# Side-chain replacements in a minibinder for an HTH marR-type domain-containing protein

The target is an HTH marR-type domain-containing protein from *Candidatus* Methanomassiliicoccus intestinalis.

Target sequence: MPDEEMVPEWKMFLPSYVHTVSKYITQKSAETLKQYNLKACYLPYLVTLFQKGNATMKELTEQTGTDKSNTTRMISELRERGIVADDRKNKNSKKYNVHLTEQGRELVIKSKNEFESSIDVLFSDLSAEELSTLIKIMKKTQDSIKGK

Starting binder sequence: MSAEIIILLATLVMIYAVLFQDNDDGLYILHYIIVVAGGGSKEMYEKYKEFRKNYKEMKKFFKENPELKKKMRKLFEQ

A model of the two together, with the target as the first chain:
């Protein structure tokens, strides 16, 4: 079958590889969220609070790229679950900070570690030299594009 | 985890989210990967903004070109 010799093997392989690996990463992310009973739409808020420590509702709305109604609903759900807390002195206060509770911070760290462990599976059969070579090749192709 | 690996993972998630998901869960997962796995640096947050912009543009493009979206799905699923 000589008709295959004019199509490089990597061009036949690459689309299937992309689909297989991207599906794996996406499915493992979804499994981690389900394991911790987290909605994906919580993630912008959890990440923002993890990085900032404290934020107002206005800051959360701005940093997540959402609206006030969505921010209020998401923070209310997370507060009900003990994942976030606020420093509100009375229920009529319009200006207050939100932060991750100790439980919330532990949850974010656990989910991060679970995700990283799932990614480690992708590279688990590679030697340190093979991984280094992979990174080098990836950088080389990136640099070729930037030169265009 | 190196920046190159994080960018690779983010790119793969974006491709899947654009072609195979009908909601924005992929965008939220992309935010998580780039920002949290990337250590939360200002550089990584700016990279997330770039991916978010590209995600929105690609989603709009395939919404306007459903036959091309179908062909791309088949190409990747082979």
């Amino acid at each position: 079958m000589p008709d295959e010799e004019m199509v490089p093997e990597w061009k036949m392989f690459l689309p299937s590889y992309v689909h297989t690996v991207s599906k794996y990463i996406t499915q493992k992310s979804a499994e981690t969220l389900k394991q911790y009973n987290l909605k994906a739409c919580y993630l912008p808020y959890l990440v923002t609070l993890f990085q900032k420590g404290n934020a107002t509702m206005k800051e959360l709305t701005e940093q997540t790229g959402t609206d006030k109604s969505n921010t209020t609903r998401m923070i209310s759900e997370l507060r009900e679950r003990g994942i976030v807390a606020d420093d509100r002195k009375n229920k009529n206060s319009k200006k207050y900070n939100v932060h991750l509770t100790e439980q919330g911070r532990e949850l974010v760290i656990k989910s991060k570690n679970e995700f990283e462990s799932s990614i480690d599976v992708l590279f688990s059969d590679l030697s340190a030299e093979e991984l280094s070579t992979l990174i080098k090749i990836m950088k080389k192709t990136q640099d070729s594009i930037k030169g265009k | 985890m190196s920046a190159e690996i994080i960018i690779l993972l983010a790119t793969l998630v974006m491709i899947y989210a654009v072609l195979f998901q009908d909601n924005d869960d992929g965008l939220y997962i992309l935010h998580y990967i780039i920002v949290v796995a990337g250590g939360g640096s200002k550089e990584m947050y700016e990279k997330y903004k770039e991916f978010r912009k590209n995600y929105k543009e690609m989603k709009k493009f395939f919404k306007e070109n459903p036959e091309l979206k179908k062909k791309m799905r088949k190409l990747f699923e082979q």

All structures and changes in binding described here are computational predictions, not laboratory measurements.

## Helix 2 and the target surface around A40 and F115

Trial 1, E4F/Y28F/Y32W, is predicted to be neutral. Binder F4 trades a salt bridge with target K139 for nonpolar contact that extends to M138, while F28 keeps a ring against target A40, C41 and P44. Binder W32 reaches target V47 but lacks the tyrosine's hydrogen bonds to S111 and K112. Gains and losses may cancel, and the starting design stays.

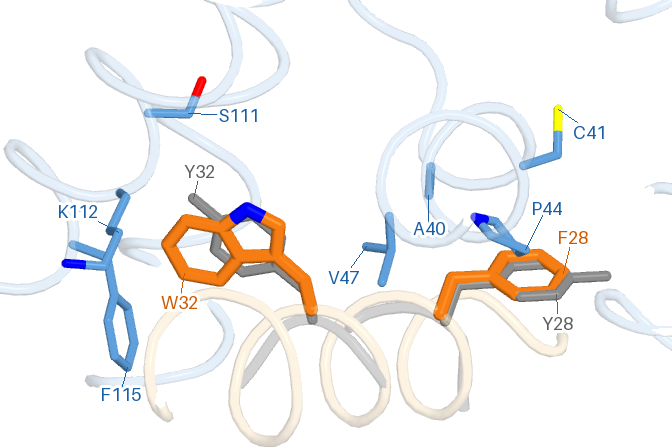
Y32W and Y28F near target A40, P44, S111 and F115, with old side chains gray, new ones orange and target residues blue. Throughout, dashed lines are the polar contacts of just the one model drawn; a bond that most other predictions lack is treated as absent in the text.

In trial 2, Y28K/Y32L/E77R is expected to reduce affinity. Binder K28 loses target P44, L32 retains only L43, and R77 meets H19 as the glutamate did. A flexible, charged lysine plausibly covers the small residues around target A40 less well than a ring.

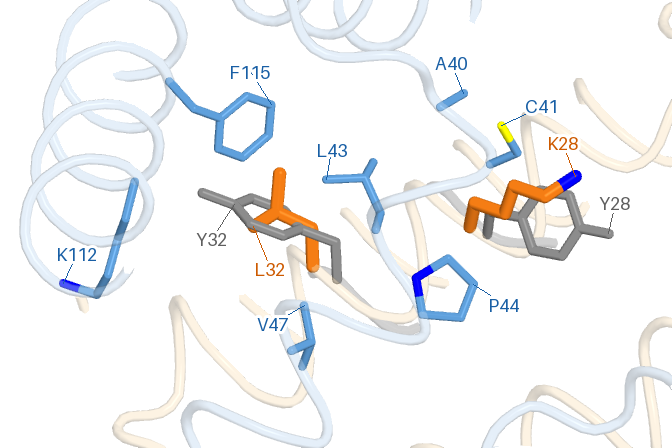
Y32L and Y28K with target A40, C41, L43, P44 and F115.

The Y28V/R52S/E77K variant of trial 3 is predicted to bind more weakly. Binder V28 reaches only target A40, and S52 loses the arginine's hydrogen bond to the target's G65 backbone; K77 stays beside target H19. Either shortened side chain could be responsible.

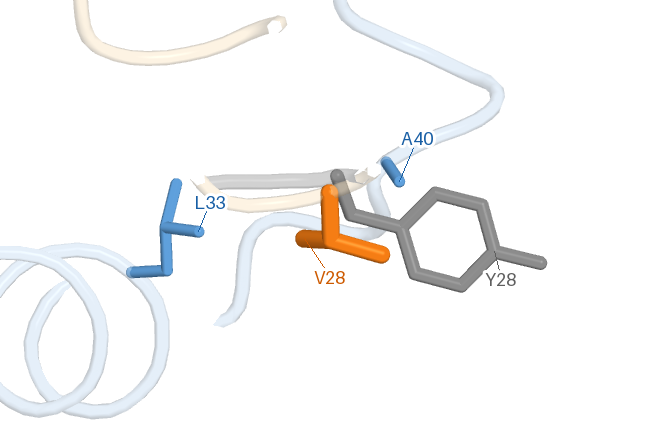
Y28V near target L33 and A40, with the old binder superposed on the new pose.

Trial 4, D25F, is expected to leave affinity about the same. The binder's aspartate touched only target A40, whereas the ring also reaches T26, S29, A30 and L33. Broader contact brings no evident advantage, so D25 stays.

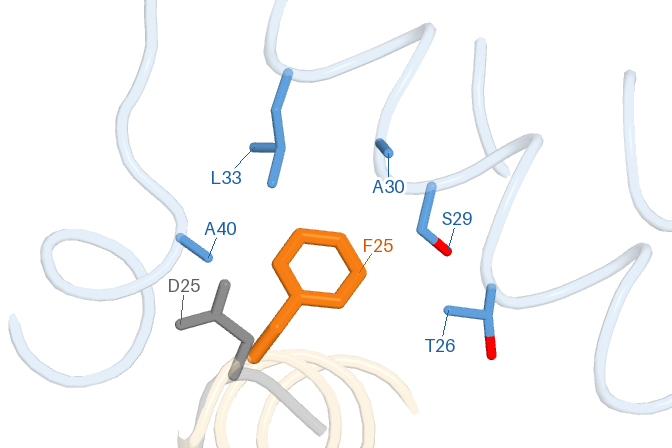
D25F beside target T26, S29, A30, L33 and A40.

## Contacts along the target's P15–I25 stretch, G65 and helix 2

F20T/R52Q, in trial 5, is predicted to be deleterious. Binder T20 loses the ring's contact with target H19, and Q52 bonds to the target backbone at T64 instead of G65. Binder L12 and I15 also lose contacts, suggesting that helix 1 sits less snugly.

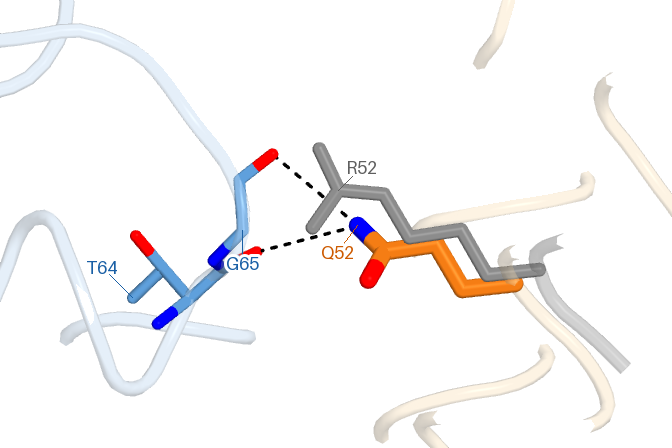
R52Q beside target T64 and G65.

Trial 6 combines L12Q/Y28D/Y32L and is expected to reduce affinity. Binder Q12 keeps target V18 and has a backbone hydrogen bond to S22, but loses V21 and I25. Binder D28 bonds to the target's C41 backbone, while L32 gives up the tyrosine's hydrogen bonds. Placing polar groups at two largely nonpolar sites may be the cost.

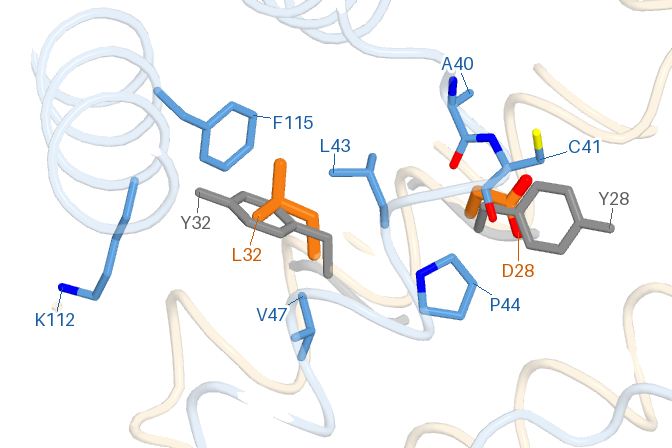
Y32L and Y28D with target A40, C41, L43, P44 and F115.

No appreciable change in affinity is predicted for trial 7, Y28F/K74E/L75F. Binder F28 now touches only target A40, F75 takes over the leucine's contact with P15, and position 74 remains off the interface. As in trial 1, the hydroxyl of Y28 appears dispensable. The starting design is still the best design so far.

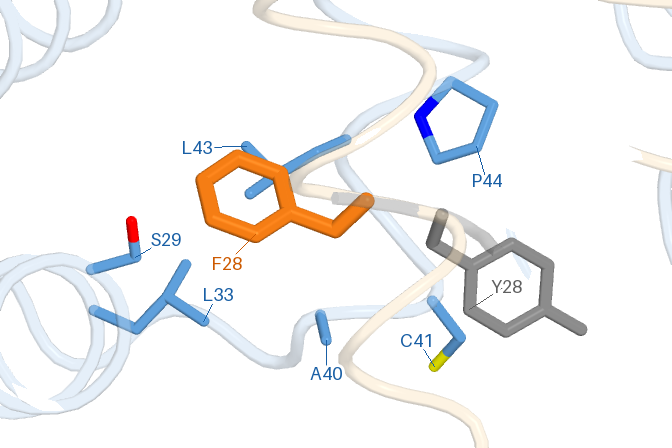
Y28F near target L33, A40, C41 and P44.

## The binder surface facing target V47 and K112

In trial 8, Y32A is predicted to bind more tightly, and it becomes the best design so far. The binder's tyrosine lay against target L43, K112 and F115 and hydrogen-bonded to S111 and K112; alanine merely grazes L43 and V47. These losses do not explain the gain, which belongs to this single replacement. One possibility is that a small side chain lets helix 2 settle with less crowding.

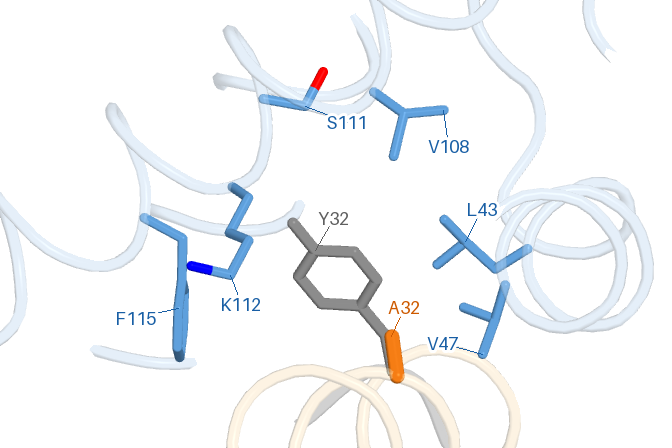
Y32A facing target L43, V47, S111, K112 and F115.

Trial 9 adds V35Y/V36F to the Y32A design and is predicted to be neutral. Binder Y35 lies against target Q51 as well as V47, and F36 adds target V108 to the valine's V47 and K112. Both rings are accommodated, but the pair is not kept.

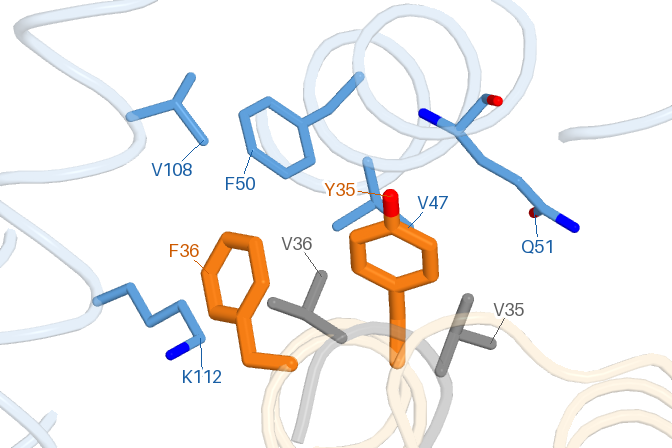
V36F and V35Y with target V47, F50, Q51, V108 and K112.

Weaker binding is predicted for trial 10, Y28D/V35Y/V36F. Binder D28 retains only target A40, Y35 lacks the bond to Q51, and F36 moves from V47 toward F115. Since Y28D is the only difference from trial 9, losing the ring at position 28 is the likely cause.

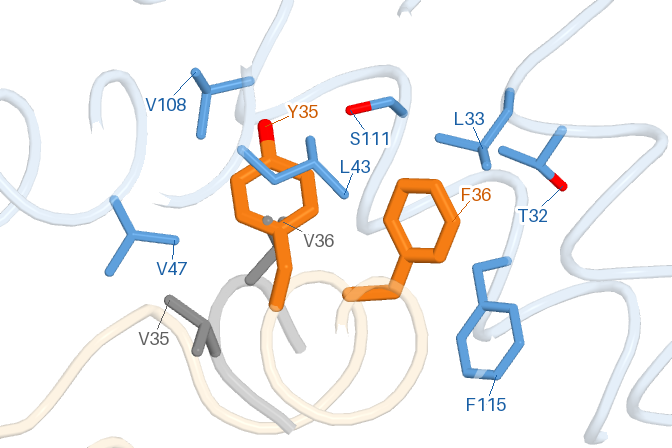
V36F and V35Y near target L43, V47, V108 and F115, with the old binder superposed on the new pose.

Trial 11, L12M/H31F/V36F, is expected to enhance affinity and is carried forward with Y32A. Binder M12 keeps target V18 and V21, exchanges I25 for Y17, and forms a backbone hydrogen bond to S22. F31 extends the histidine's contact with target P44 to V47 and T64, while F36 adds target F50 and V108. Binder Y45 also gains a hydrogen bond to target T48. Fuller nonpolar coverage is a reasonable explanation, although no single replacement can be credited.

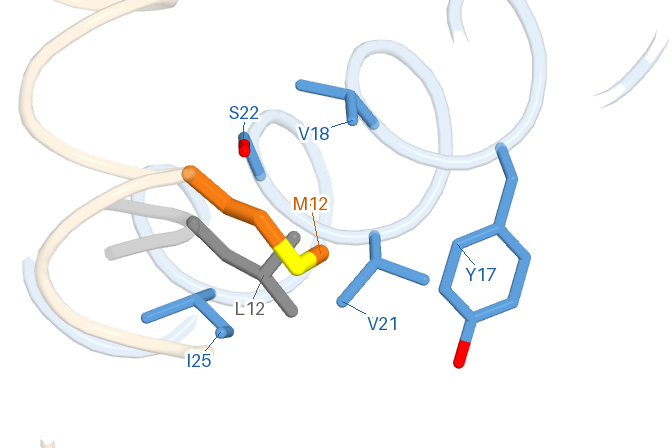
L12M among target Y17, V18, V21, S22 and I25.

## The binder's periphery and the target's C41, Q51 and Q63

K59R, in trial 12, is predicted to be neutral and is not retained. Neither side chain at this binder position maintains contact with the target, and the positive charge is conserved.

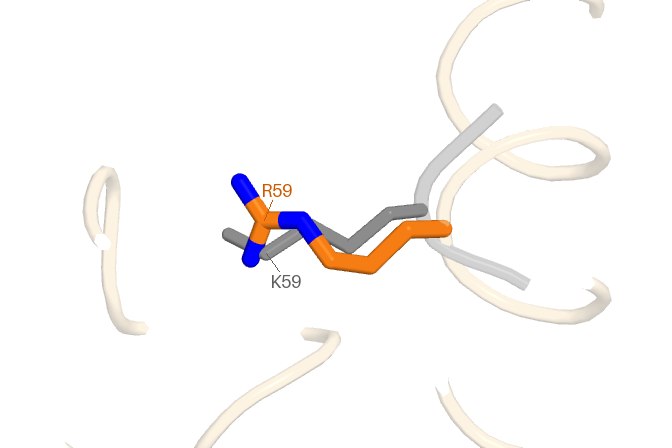
K59R, with no target residue close enough to be drawn.

In trial 13, Y28D/V35Y/Y45R is expected to reduce affinity. Binder D28 bonds to the target's C41 backbone, and Y35 stays on V47. Binder R45 loses the tyrosine's hydrogen bond to target T48 and only brushes Q63. The loss of either tyrosine could contribute.

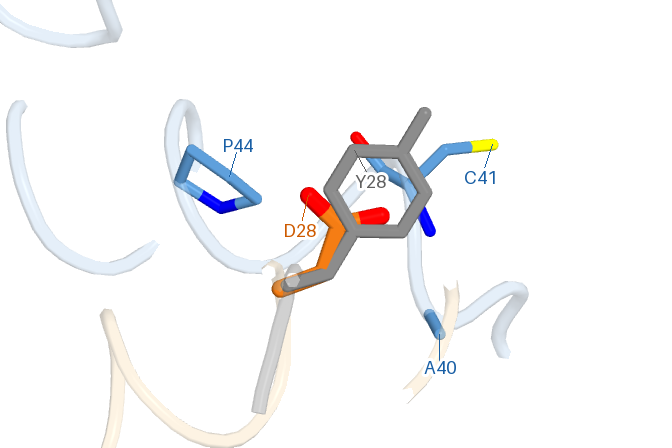
Y28D beside target A40, C41 and P44.

Trial 14, Y28D/V35Y, is predicted to bind much more weakly than the best design so far. Binder D28 still touches target A40, C41 and P44 and bonds to the C41 backbone, while Y35 adds target Q51. One hydrogen bond may not repay the cost of shielding a carboxylate from water, but the contacts do not explain why the decline exceeds that of trial 13.

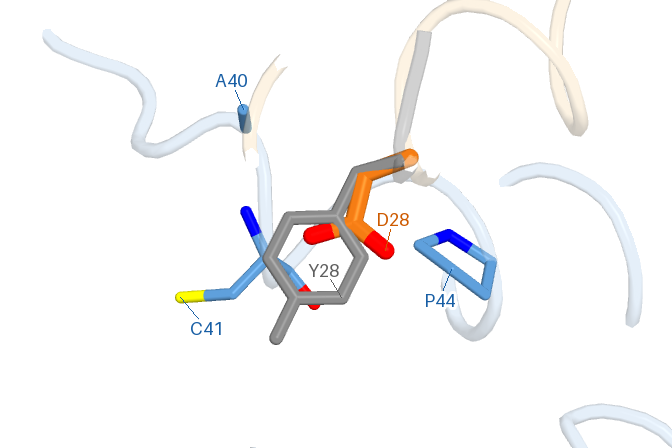
Y28D against target A40, C41 and P44.

Tighter binding is predicted for trial 15, I6A/K69R, which becomes the best design so far. Neither binder position engages the target before or after, and binder F36 loses target V108. The contacts offer no explanation; an indirect effect on the binder's helices is possible.

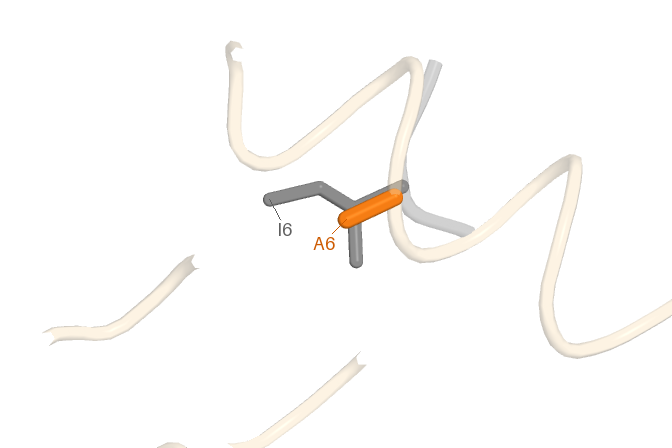
I6A, with no target residue within drawing range.

Trial 16, Y28D/Y45R, is predicted to be deleterious. Binder R45 gives up target T48 but hydrogen-bonds to Q51 and Q63, and D28 again bonds to the target's C41 backbone. These polar contacts apparently fail to compensate for the two tyrosines.

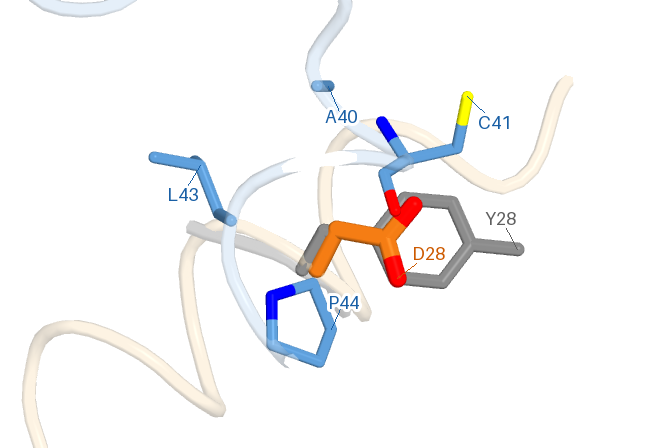
Y28D near target A40, C41, L43 and P44.

T11S, in trial 17, is expected to leave affinity essentially unchanged and is not kept. It removes a methyl group from a binder position that has no persistent contact with the target.

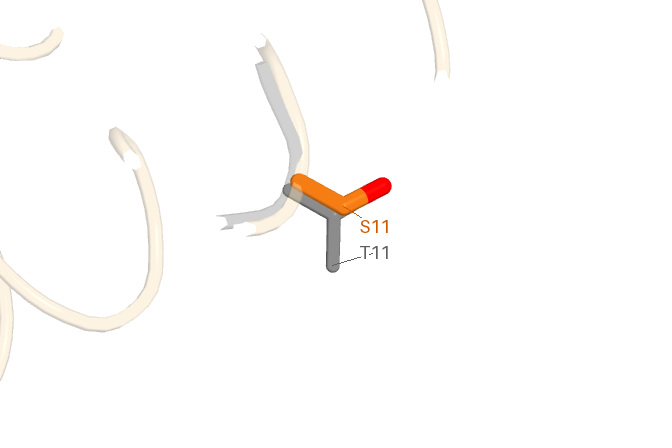
T11S, with no target residue near enough to be drawn.

## The complete interface

The overall best is the design from trial 15, carrying I6A/L12M/H31F/Y32A/V36F/K69R. It is predicted to bind far more tightly than the starting design, and its interface is modelled with confidence.

Final binder sequence: MSAEIAILLATMVMIYAVLFQDNDDGLYILFAIIVFAGGGSKEMYEKYKEFRKNYKEMKKFFKENPELRKKMRKLFEQ

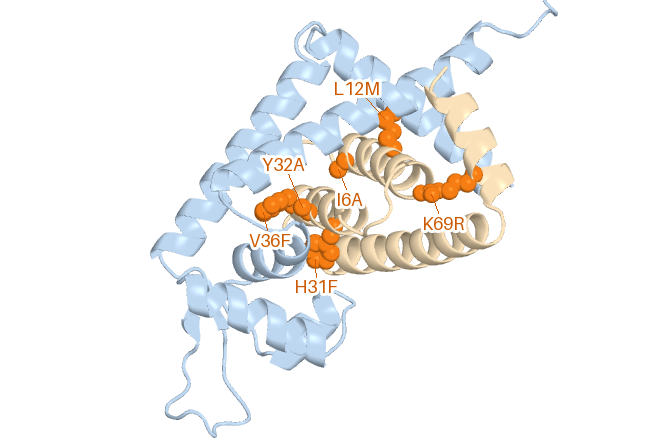
The final complex, with the target pale blue, the binder pale orange and side chains that differ from the start as orange spheres.

The predictions favor a largely nonpolar interface carried by binder helices 1 and 2. On helix 1, I5, L8, L9 and V13 cover target I25, I119, F123, I135 and M138, and Y16 lies along target H19 to T26, although none of these binder residues was varied. Position 12 appears to suit a nonpolar chain such as methionine against target V18 and V21.

On helix 2, the predictions favor an aromatic ring at position 28 over target A40, C41 and P44, and a small residue at 32, where alanine gives the only gain traced to one replacement. Phenylalanines at 31 and 36, around target V47, are favored as a set with M12. Binder F20 against target H19, and the hydrogen bonds from Y45 and R52 to target T48 and G65, seem worth preserving, though these residues were changed only in combinations.

The main thing to avoid is a charged or small residue at binder position 28: every variant with aspartate, lysine or valine there is predicted to bind more weakly, always alongside other replacements. Glutamine at 12 and arginine at 45 likewise appear only in designs with lower predicted affinity. Extra contact alone, as with rings at 25 or 35, shows no predicted benefit.